Researcher: The target is a transposase from Bacilli, possibly a single domain of it: MLNRNFEAKKPNQKWFTDISYLNYGKGQKAYISAIIDRYDLSIVAYKVSKRNDLKLVMDTLRLALQNNDVSNTVIHSDRGFQYTSKHYKKYLDTNNVKISMS

The starting binder is a nanobody: EVQLVESGGGLVQPGGSLRLSCAASGVIIILYEVGWFRQAPGKGREFVATHVSVGGLERTNYADSVKGRFTISRDNAGNSVYLQMNSLRAEDTAVYYCLFVSNVRGVPPSELQYWGQGTQVTVSS

The predicted pose of the binder on its target:
């Protein structure tokens, strides 16, 4: 159920990030880290990996910030271990991107 | 190579049900808005349903003519899209196509959308 708190009035105002997976033949999984703009549900950046780790999340984040103006951006995630890590927080703090978690 | 393969069509009596499937390869379904369109003989393609599901965010839309009877769904892990069609009517007779439209910023025009080849649904007494 979408909450009105997730609605954005402009591009790059509210981003969501999460990890999904897909089955890849013979029971194997691949993980997709994506950053989504709440304004239009467009995918700002994504990365695919065989490993569900911090590197996957950080690579996705770097790609998103390289290609977009994030001066007024809040990024939202769940409380997964990748998003609660100090590397994640430090990188976003250094770039003045606000963090929200649920 | 991108392939979208529809299945599940066929002949059914009015009031019956069919479940259409669209199996995708060469694309990652999570990166797409997915949907179903249909084309009756001699007519243009008509919107049926669309679905976006990414990062826990979800949006679904239906044509007025199918609301309450059809349900779109997807299996992101299994890279597949479905259309459950209930209470079928003669006017639902058409070739049904699945459609994937990229949600990714900056993709080249040749990667913006893909269509399946279609599956025939015939509703006849």
């Amino acid at each position: 159920m979408l909450n009105r708190n997730f609605e954005a009035k402009k591009p790059n105002q509210k981003w969501f990030t999460d990890i999904s997976y897909l089955n890849y033949g013979k029971g194997q999984k691949a993980y997709i880290s994506a950053i989504i703009d709440r304004y239009d549900l467009s995918i700002v950046a994504y990365k695919v990996s065989k490993r569900n780790d911090l590197k996957l999340v950080m690579d996705t984040l770097r790609l998103a910030l390289q290609n977009n103006d994030v001066s007024n951006t809040v990024i939202h995630s769940d409380r997964g271990f990748q998003y609660t890590s100090k590397h994640y927080k430090k990188y976003l703090d250094t770039n003045n991107v606000k963090i929200s978690m649920s | 190579e991108v392939q979208l393969v529809e299945s599940g069509g066929g002949l059914v009596q009015p009031g019956g049900s069919l479940r259409l499937s669209c199996a995708a390869s060469g694309v990652i379904i999570i990166l797409y808005e997915v949907g179903w369109f249909r084309q009756a003989p001699g007519k243009g393609r008509e919107f049926v349903a669309t679905h976006v599901s990414v990062g826990g965010l979800e949006r679904t839309n239906y044509a007025d003519s199918v609301k309450g009877r059809f349900t779109i769904s997807r299996d992101n892990a299994g890279n597949s899209v479905y259309l459950q069609m209930n209470s079928l009517r003669a006017e639902d007779t058409a070739v049904y196509y699945c459609l994937f439209v990229s949600n990714v910023r900056g993709v080249p025009p040749s990667e913006l959308q893909y269509w399946g080849q279609g599956t025939q649904v015939t509703v006849s007494s």

Where do they meet?

Modeller: Mostly on the target's strands. CDR1 and CDR2 cover hydrophobic target residues including Ile32, Ile36, Leu41 and Ile43. CDR3 pairs its backbone with that of target Ile43 and reaches a polar patch around Asp37. Numbering is sequential along each chain, not an antibody scheme. The structures are computed, and every binding change reflects a model's assessment of the interface, not a measurement.

Researcher: What happens with the binder mutations Leu31Phe in CDR1 and Arg105Asp in CDR3?

Modeller: Predicted binding is greatly reduced, and the mutant cannot be placed reliably. Binder Leu31 originally touches target Ile43 and Tyr46. Arg105 forms a salt bridge with target Asp37 and hydrogen bonds with Asn12, Ser42 and Asn68. Aspartate would plausibly repel Asp37, though either mutation could contribute.

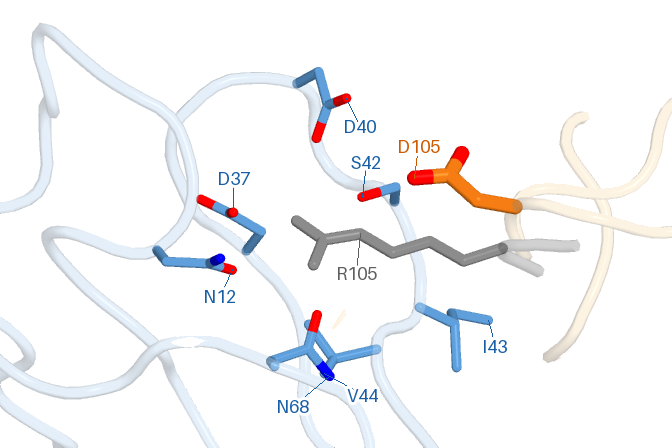
Arg105Asp is overlaid on the earlier pose, old side chain gray and new orange, with target residues including Asn12, Asp37 and Asn68 in blue. Each close-up shows one of several predicted models, with close polar atoms joined by dashes; the text goes by what most predictions agree on, which may be fewer bonds.

Researcher: And Gly55Phe in CDR2 with Asn103Arg in CDR3?

Modeller: Predicted binding is improved, making this the running best. Gly55 only grazes the target, whereas phenylalanine lies against its Asp18, Ile19, Ser20, Ala34 and Ile36. Arg103 keeps the backbone pairing with target Ile43 and adds a hydrogen bond to Asp40's backbone. Burying more strand surface and adding that bond may both help.

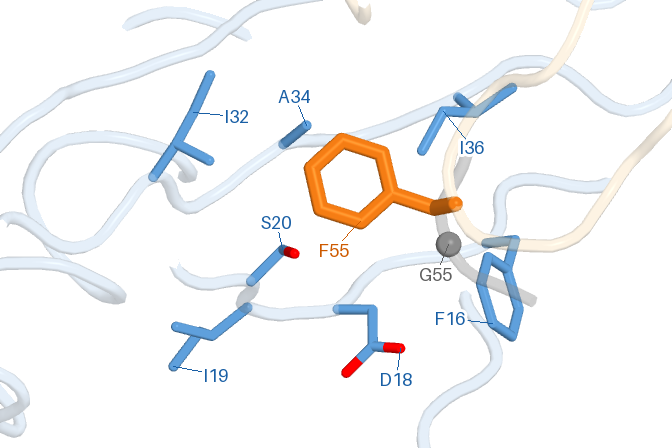
Gly55Phe is shown with target Asp18, Ile19, Ser20, Ala34 and Ile36.

Researcher: What about Ile30Thr in CDR1 with Arg105Leu?

Modeller: It scores far below the running best, with no dependable binding arrangement. Threonine offers less hydrophobic surface where Ile30 meets target Ile32, and leucine cannot reproduce arginine's polar bonds. Both are plausible costs.

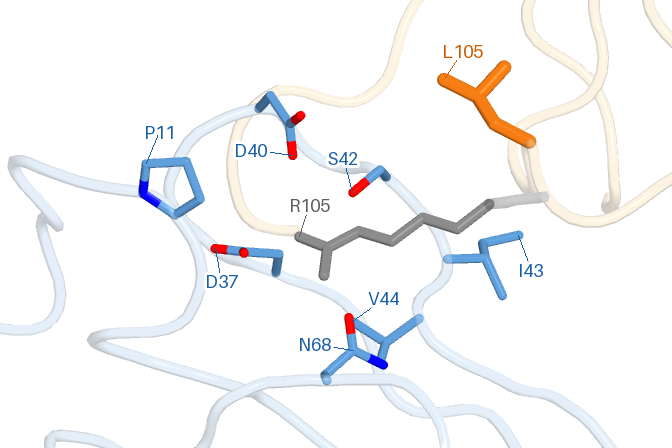
Arg105Leu is overlaid on the earlier pose near target Asp37, Ser42 and Asn68.

Researcher: How does Phe55Leu fare with Val104Lys in CDR3?

Modeller: There is a large predicted loss. Leu55 trades target Ile19 and Ser20 for Phe16 and Thr17. Lys104 touches target Ile43 and Tyr46 as valine does, but binder Arg103 stops packing against Ile43. Losing the flat ring or lengthening the compact valine may spoil the fit.

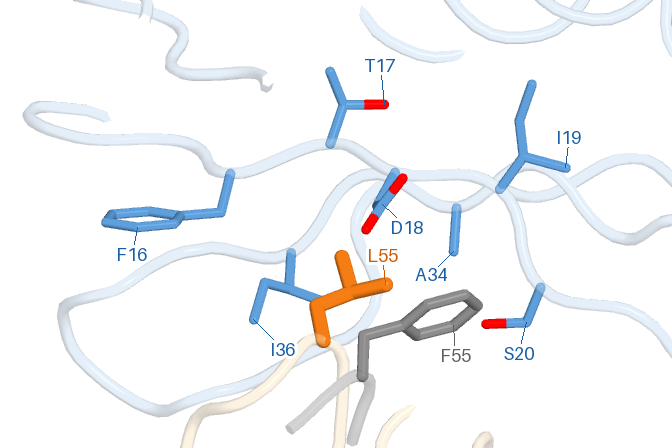
Phe55Leu is shown with target Phe16 through Ser20, Ala34 and Ile36.

Researcher: What of Leu57Lys in CDR2 with Val104Leu?

Modeller: This mutant is predicted to bind much worse. Lys57 retains leucine's contact with target Leu41 and adds Phe16, but its positive charge sits near target Arg38, probably unfavorably. Leu104 keeps valine's partners, so the contacts reveal no cost there.

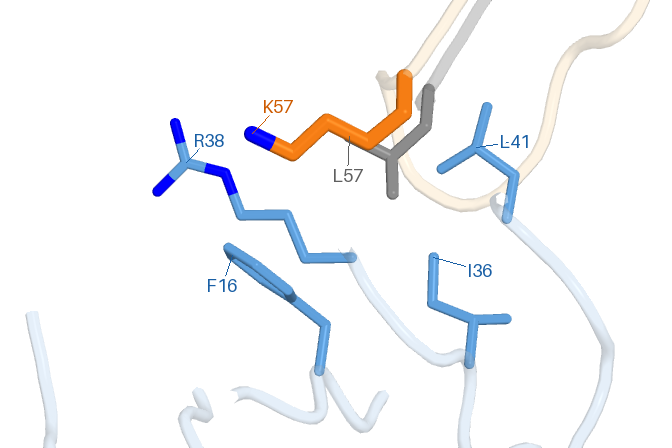
Leu57Lys appears beside target Phe16, Arg38 and Leu41.

Researcher: And Phe55Met with Arg105Phe?

Modeller: Predicted binding falls sharply. Met55 touches the same target residues as phenylalanine. Phe105 keeps only the backbone bond to target Ile43, so losing arginine's salt bridge and side-chain hydrogen bonds is the more visible explanation.

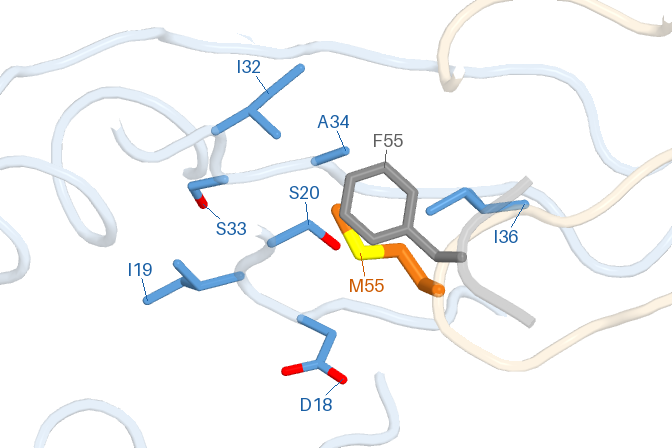
Phe55Met is shown among target Asp18, Ser20, Ala34 and Ile36.

Researcher: What do Leu31Tyr and Val104Glu do?

Modeller: They bring a large predicted loss, and no trustworthy pose emerges. Both original side chains rest on target Ile43 and Tyr46. Extra bulk and a charge may suit that hydrophobic surface poorly.

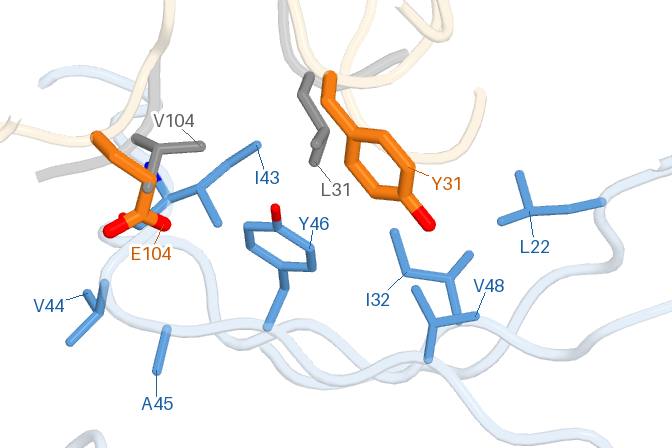
Leu31Tyr and Val104Glu are overlaid on the earlier pose near target Ile32, Ile43 and Tyr46.

Researcher: How about Ile28Val in CDR1 with Arg105Tyr?

Modeller: Predicted binding is reduced. Val28 preserves the contact with target Leu22, while Tyr105 holds only the backbone bond to target Ile43. Its hydroxyl apparently cannot stand in for arginine's charged, hydrogen-bonding tip.

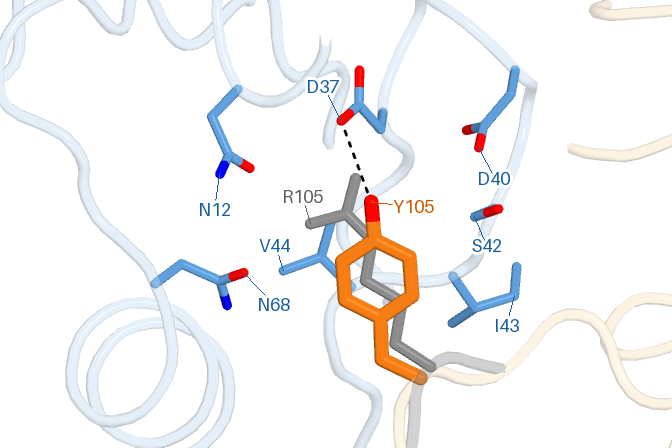
Arg105Tyr appears with target Asn12, Asp37, Ser42 and Asn68.

Researcher: And Ile30Phe with Val54Tyr in CDR2?

Modeller: This mutant scores above the running best and replaces it. Ile30 reaches only target Ile32, while Phe30 also covers Ser20 and Ala34. Tyr54 keeps valine's target partners, Ile36 and Ile43, and binder Leu57 gains target Phe16 and Arg38. The rings may cover the strands more fully, but their contributions cannot be separated.

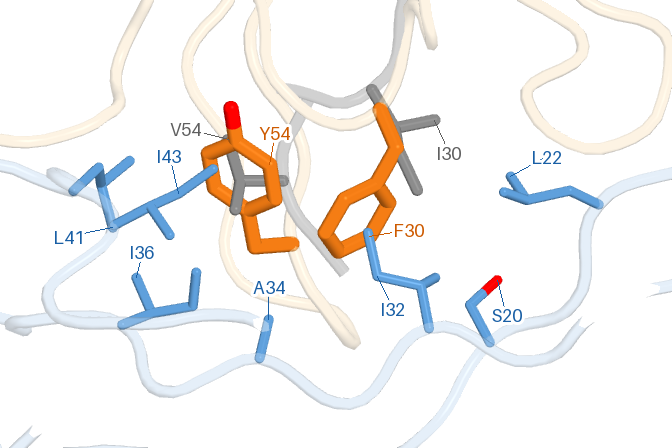
Ile30Phe and Val54Tyr are shown with target Ser20, Ile32, Ala34, Ile36 and Ile43.

Researcher: What happens with Val104Met and Arg105Thr?

Modeller: Predicted binding is greatly reduced. Met104 still meets target Ile43 and Tyr46, but Thr105 makes no lasting contact, not even the backbone bond. Losing arginine's network is the likelier cause.

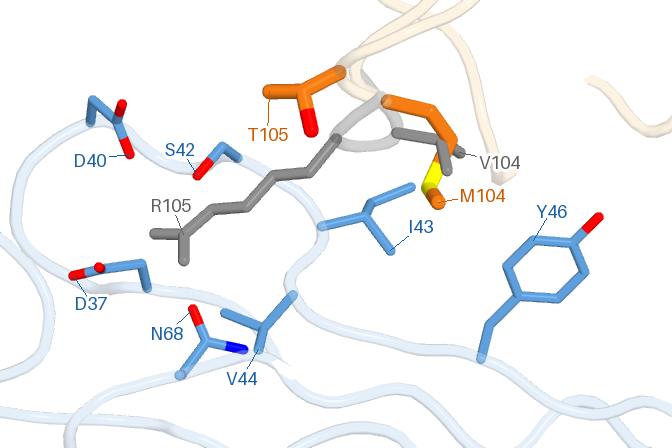
Val104Met and Arg105Thr appear near target Asp37, Ile43 and Tyr46.

Researcher: And Phe30Tyr with Tyr54Phe, adding one hydroxyl and removing another?

Modeller: That scores far below the running best. Tyr30 gains a hydrogen bond to target Ser20 but loses Ala34. Phe54 keeps tyrosine's partners, and binder Phe55 loses target Ile19. These modest changes hardly explain so large a drop, but a new hydrogen bond evidently guarantees no predicted gain.

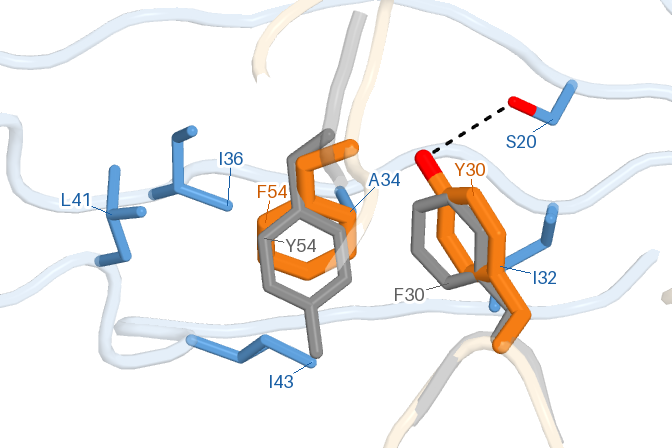
Phe30Tyr and Tyr54Phe are shown with target Ser20, Ala34, Ile36 and Ile43.

Researcher: What about Ile29Phe in CDR1 with Leu112Tyr in CDR3?

Modeller: There is a predicted gain, and both mutations join the running best. Neither position touches the target consistently, before or after. Binder Phe30 gains target Ile43, while Phe55 loses target Ile19 and framework Ala77 loses its backbone bond to target Asn23. An indirect effect on loop shape is possible, but the contacts do not settle it.

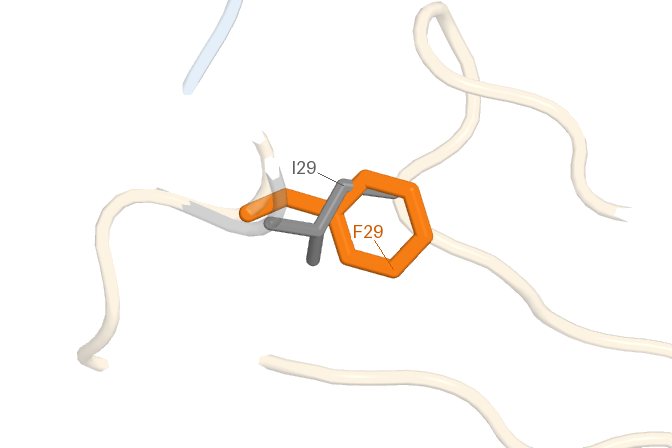
Ile29Phe is shown with no target residue near enough to draw.

Researcher: How does Phe30Tyr do alongside Phe55Met?

Modeller: It is predicted to bind much worse. Tyr30 keeps target Ile32 and Ala34 but loses Ile43, while Met55 leaves target Ala34 and picks up Phe16 and Thr17. Each mutation now appears in two unfavorable pairs, suggesting that phenylalanine fits both positions better.

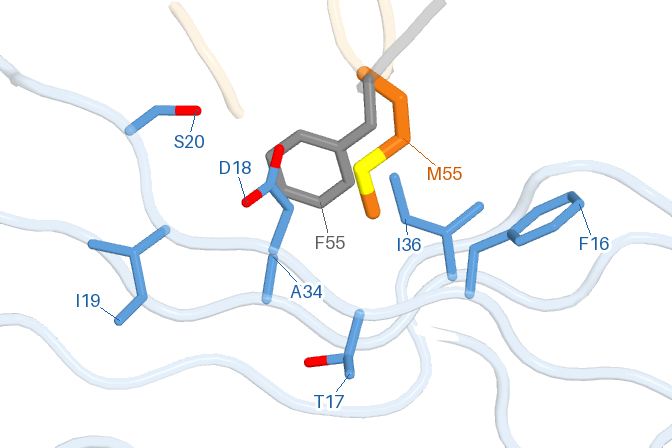
Phe55Met appears with target Phe16, Thr17, Ala34 and Ile36.

Researcher: And Tyr54Leu with Arg105Asn?

Modeller: That mutant scores below the running best. Leu54 retains target Ile36 and Ile43 and adds Leu41. Asn105 keeps only the backbone bond to target Ile43. Though polar, it probably lacks the reach and charge that the patch around target Asp37 needs.

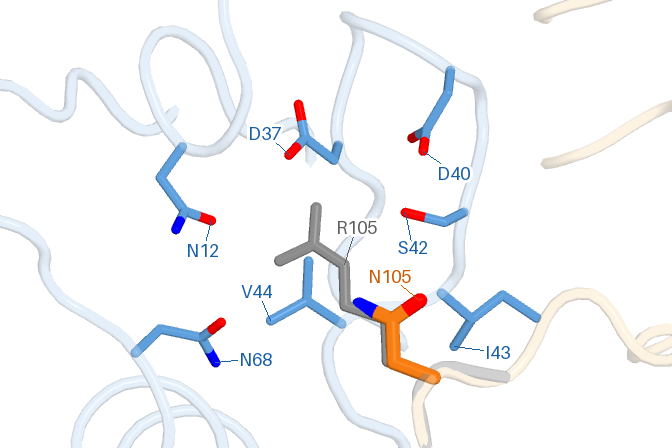
Arg105Asn is shown near target Asn12, Asp37, Ser42 and Asn68.

Researcher: What comes of Phe30Asp with Leu57Pro?

Modeller: A large predicted loss. Asp30 exchanges hydrophobic contact with target Ile32, Ala34 and Ile43 for a hydrogen bond to Ser20, and Pro57 loses target Arg38. The binder shifts, with Tyr54 leaving target Ile36 and Ile43. A charge on hydrophobic surface and proline's constrained backbone could each be responsible.

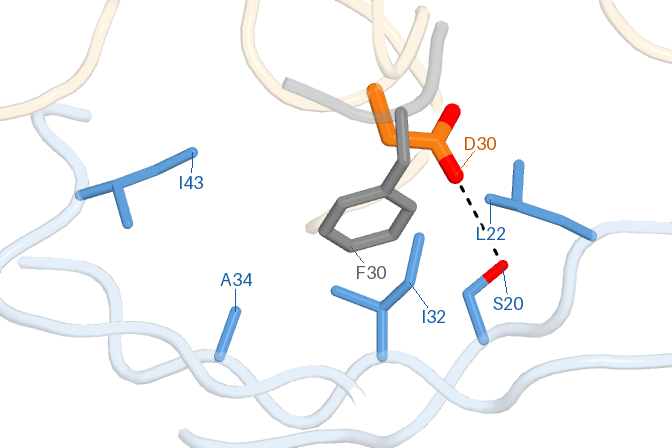
Phe30Asp appears with target Ser20, Ile32, Ala34 and Ile43.

Researcher: And Leu57Phe with Arg103Lys?

Modeller: Predicted binding is reduced. Phe57 keeps target Phe16 but loses Arg38 and Leu41. In the running best, Arg103 hydrogen-bonds to the backbones of target Asp40 and Leu41; lysine loses the Leu41 bond and the packing against Ile43. Arginine's broader tip may bridge that backbone better, though either mutation could matter.

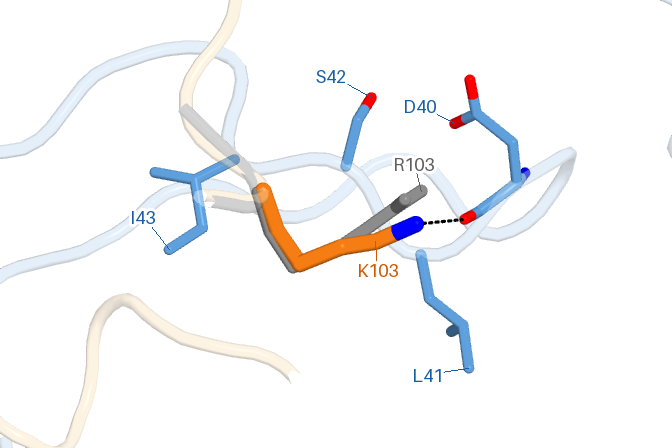
Arg103Lys is shown beside target Asp40, Leu41, Ser42 and Ile43.

Researcher: Which design is best overall?

Modeller: The one carrying Ile29Phe, Ile30Phe, Val54Tyr, Gly55Phe, Asn103Arg and Leu112Tyr. It is predicted to bind far better than the start, with a confidently modelled interface: EVQLVESGGGLVQPGGSLRLSCAASGVIFFLYEVGWFRQAPGKGREFVATHVSYFGLERTNYADSVKGRFTISRDNAGNSVYLQMNSLRAEDTAVYYCLFVSRVRGVPPSEYQYWGQGTQVTVSS

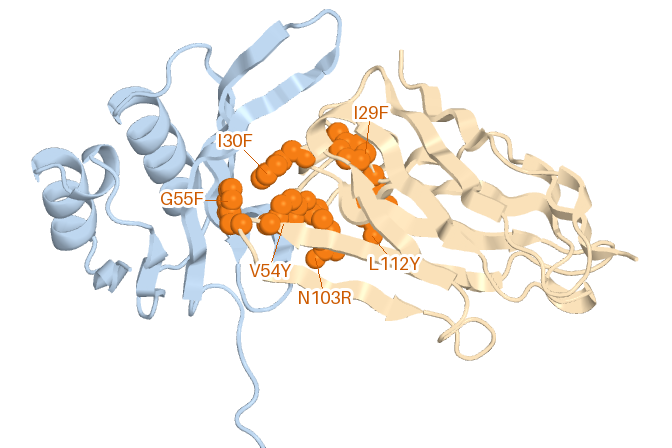
The whole complex shows the target in pale blue and the binder in pale orange, with mutated side chains as orange spheres.

Researcher: What does this target want from a binder?

Modeller: Every mutation comes paired, so individual preferences are inferences. The predictions favor aromatic cover over the target's strands: binder Phe30 on target Ile32, Ala34 and Ile43, Tyr54 on target Ile36 and Ile43, and Phe55 on target Asp18, Ala34 and Ile36. Around these, they favor keeping the binder's aliphatic Leu31, Leu57 and Val104. In CDR3, they favor backbone pairing with target Ile43, with Arg103 bonding to the neighboring target backbone and Arg105 engaging target Asp37.

They disfavor every tested pair that replaces binder Arg105 or Val104. They also argue against polar groups at binder position 30, rings at 31, giving up the ring at 55, and positive charge at 57 beside target Arg38.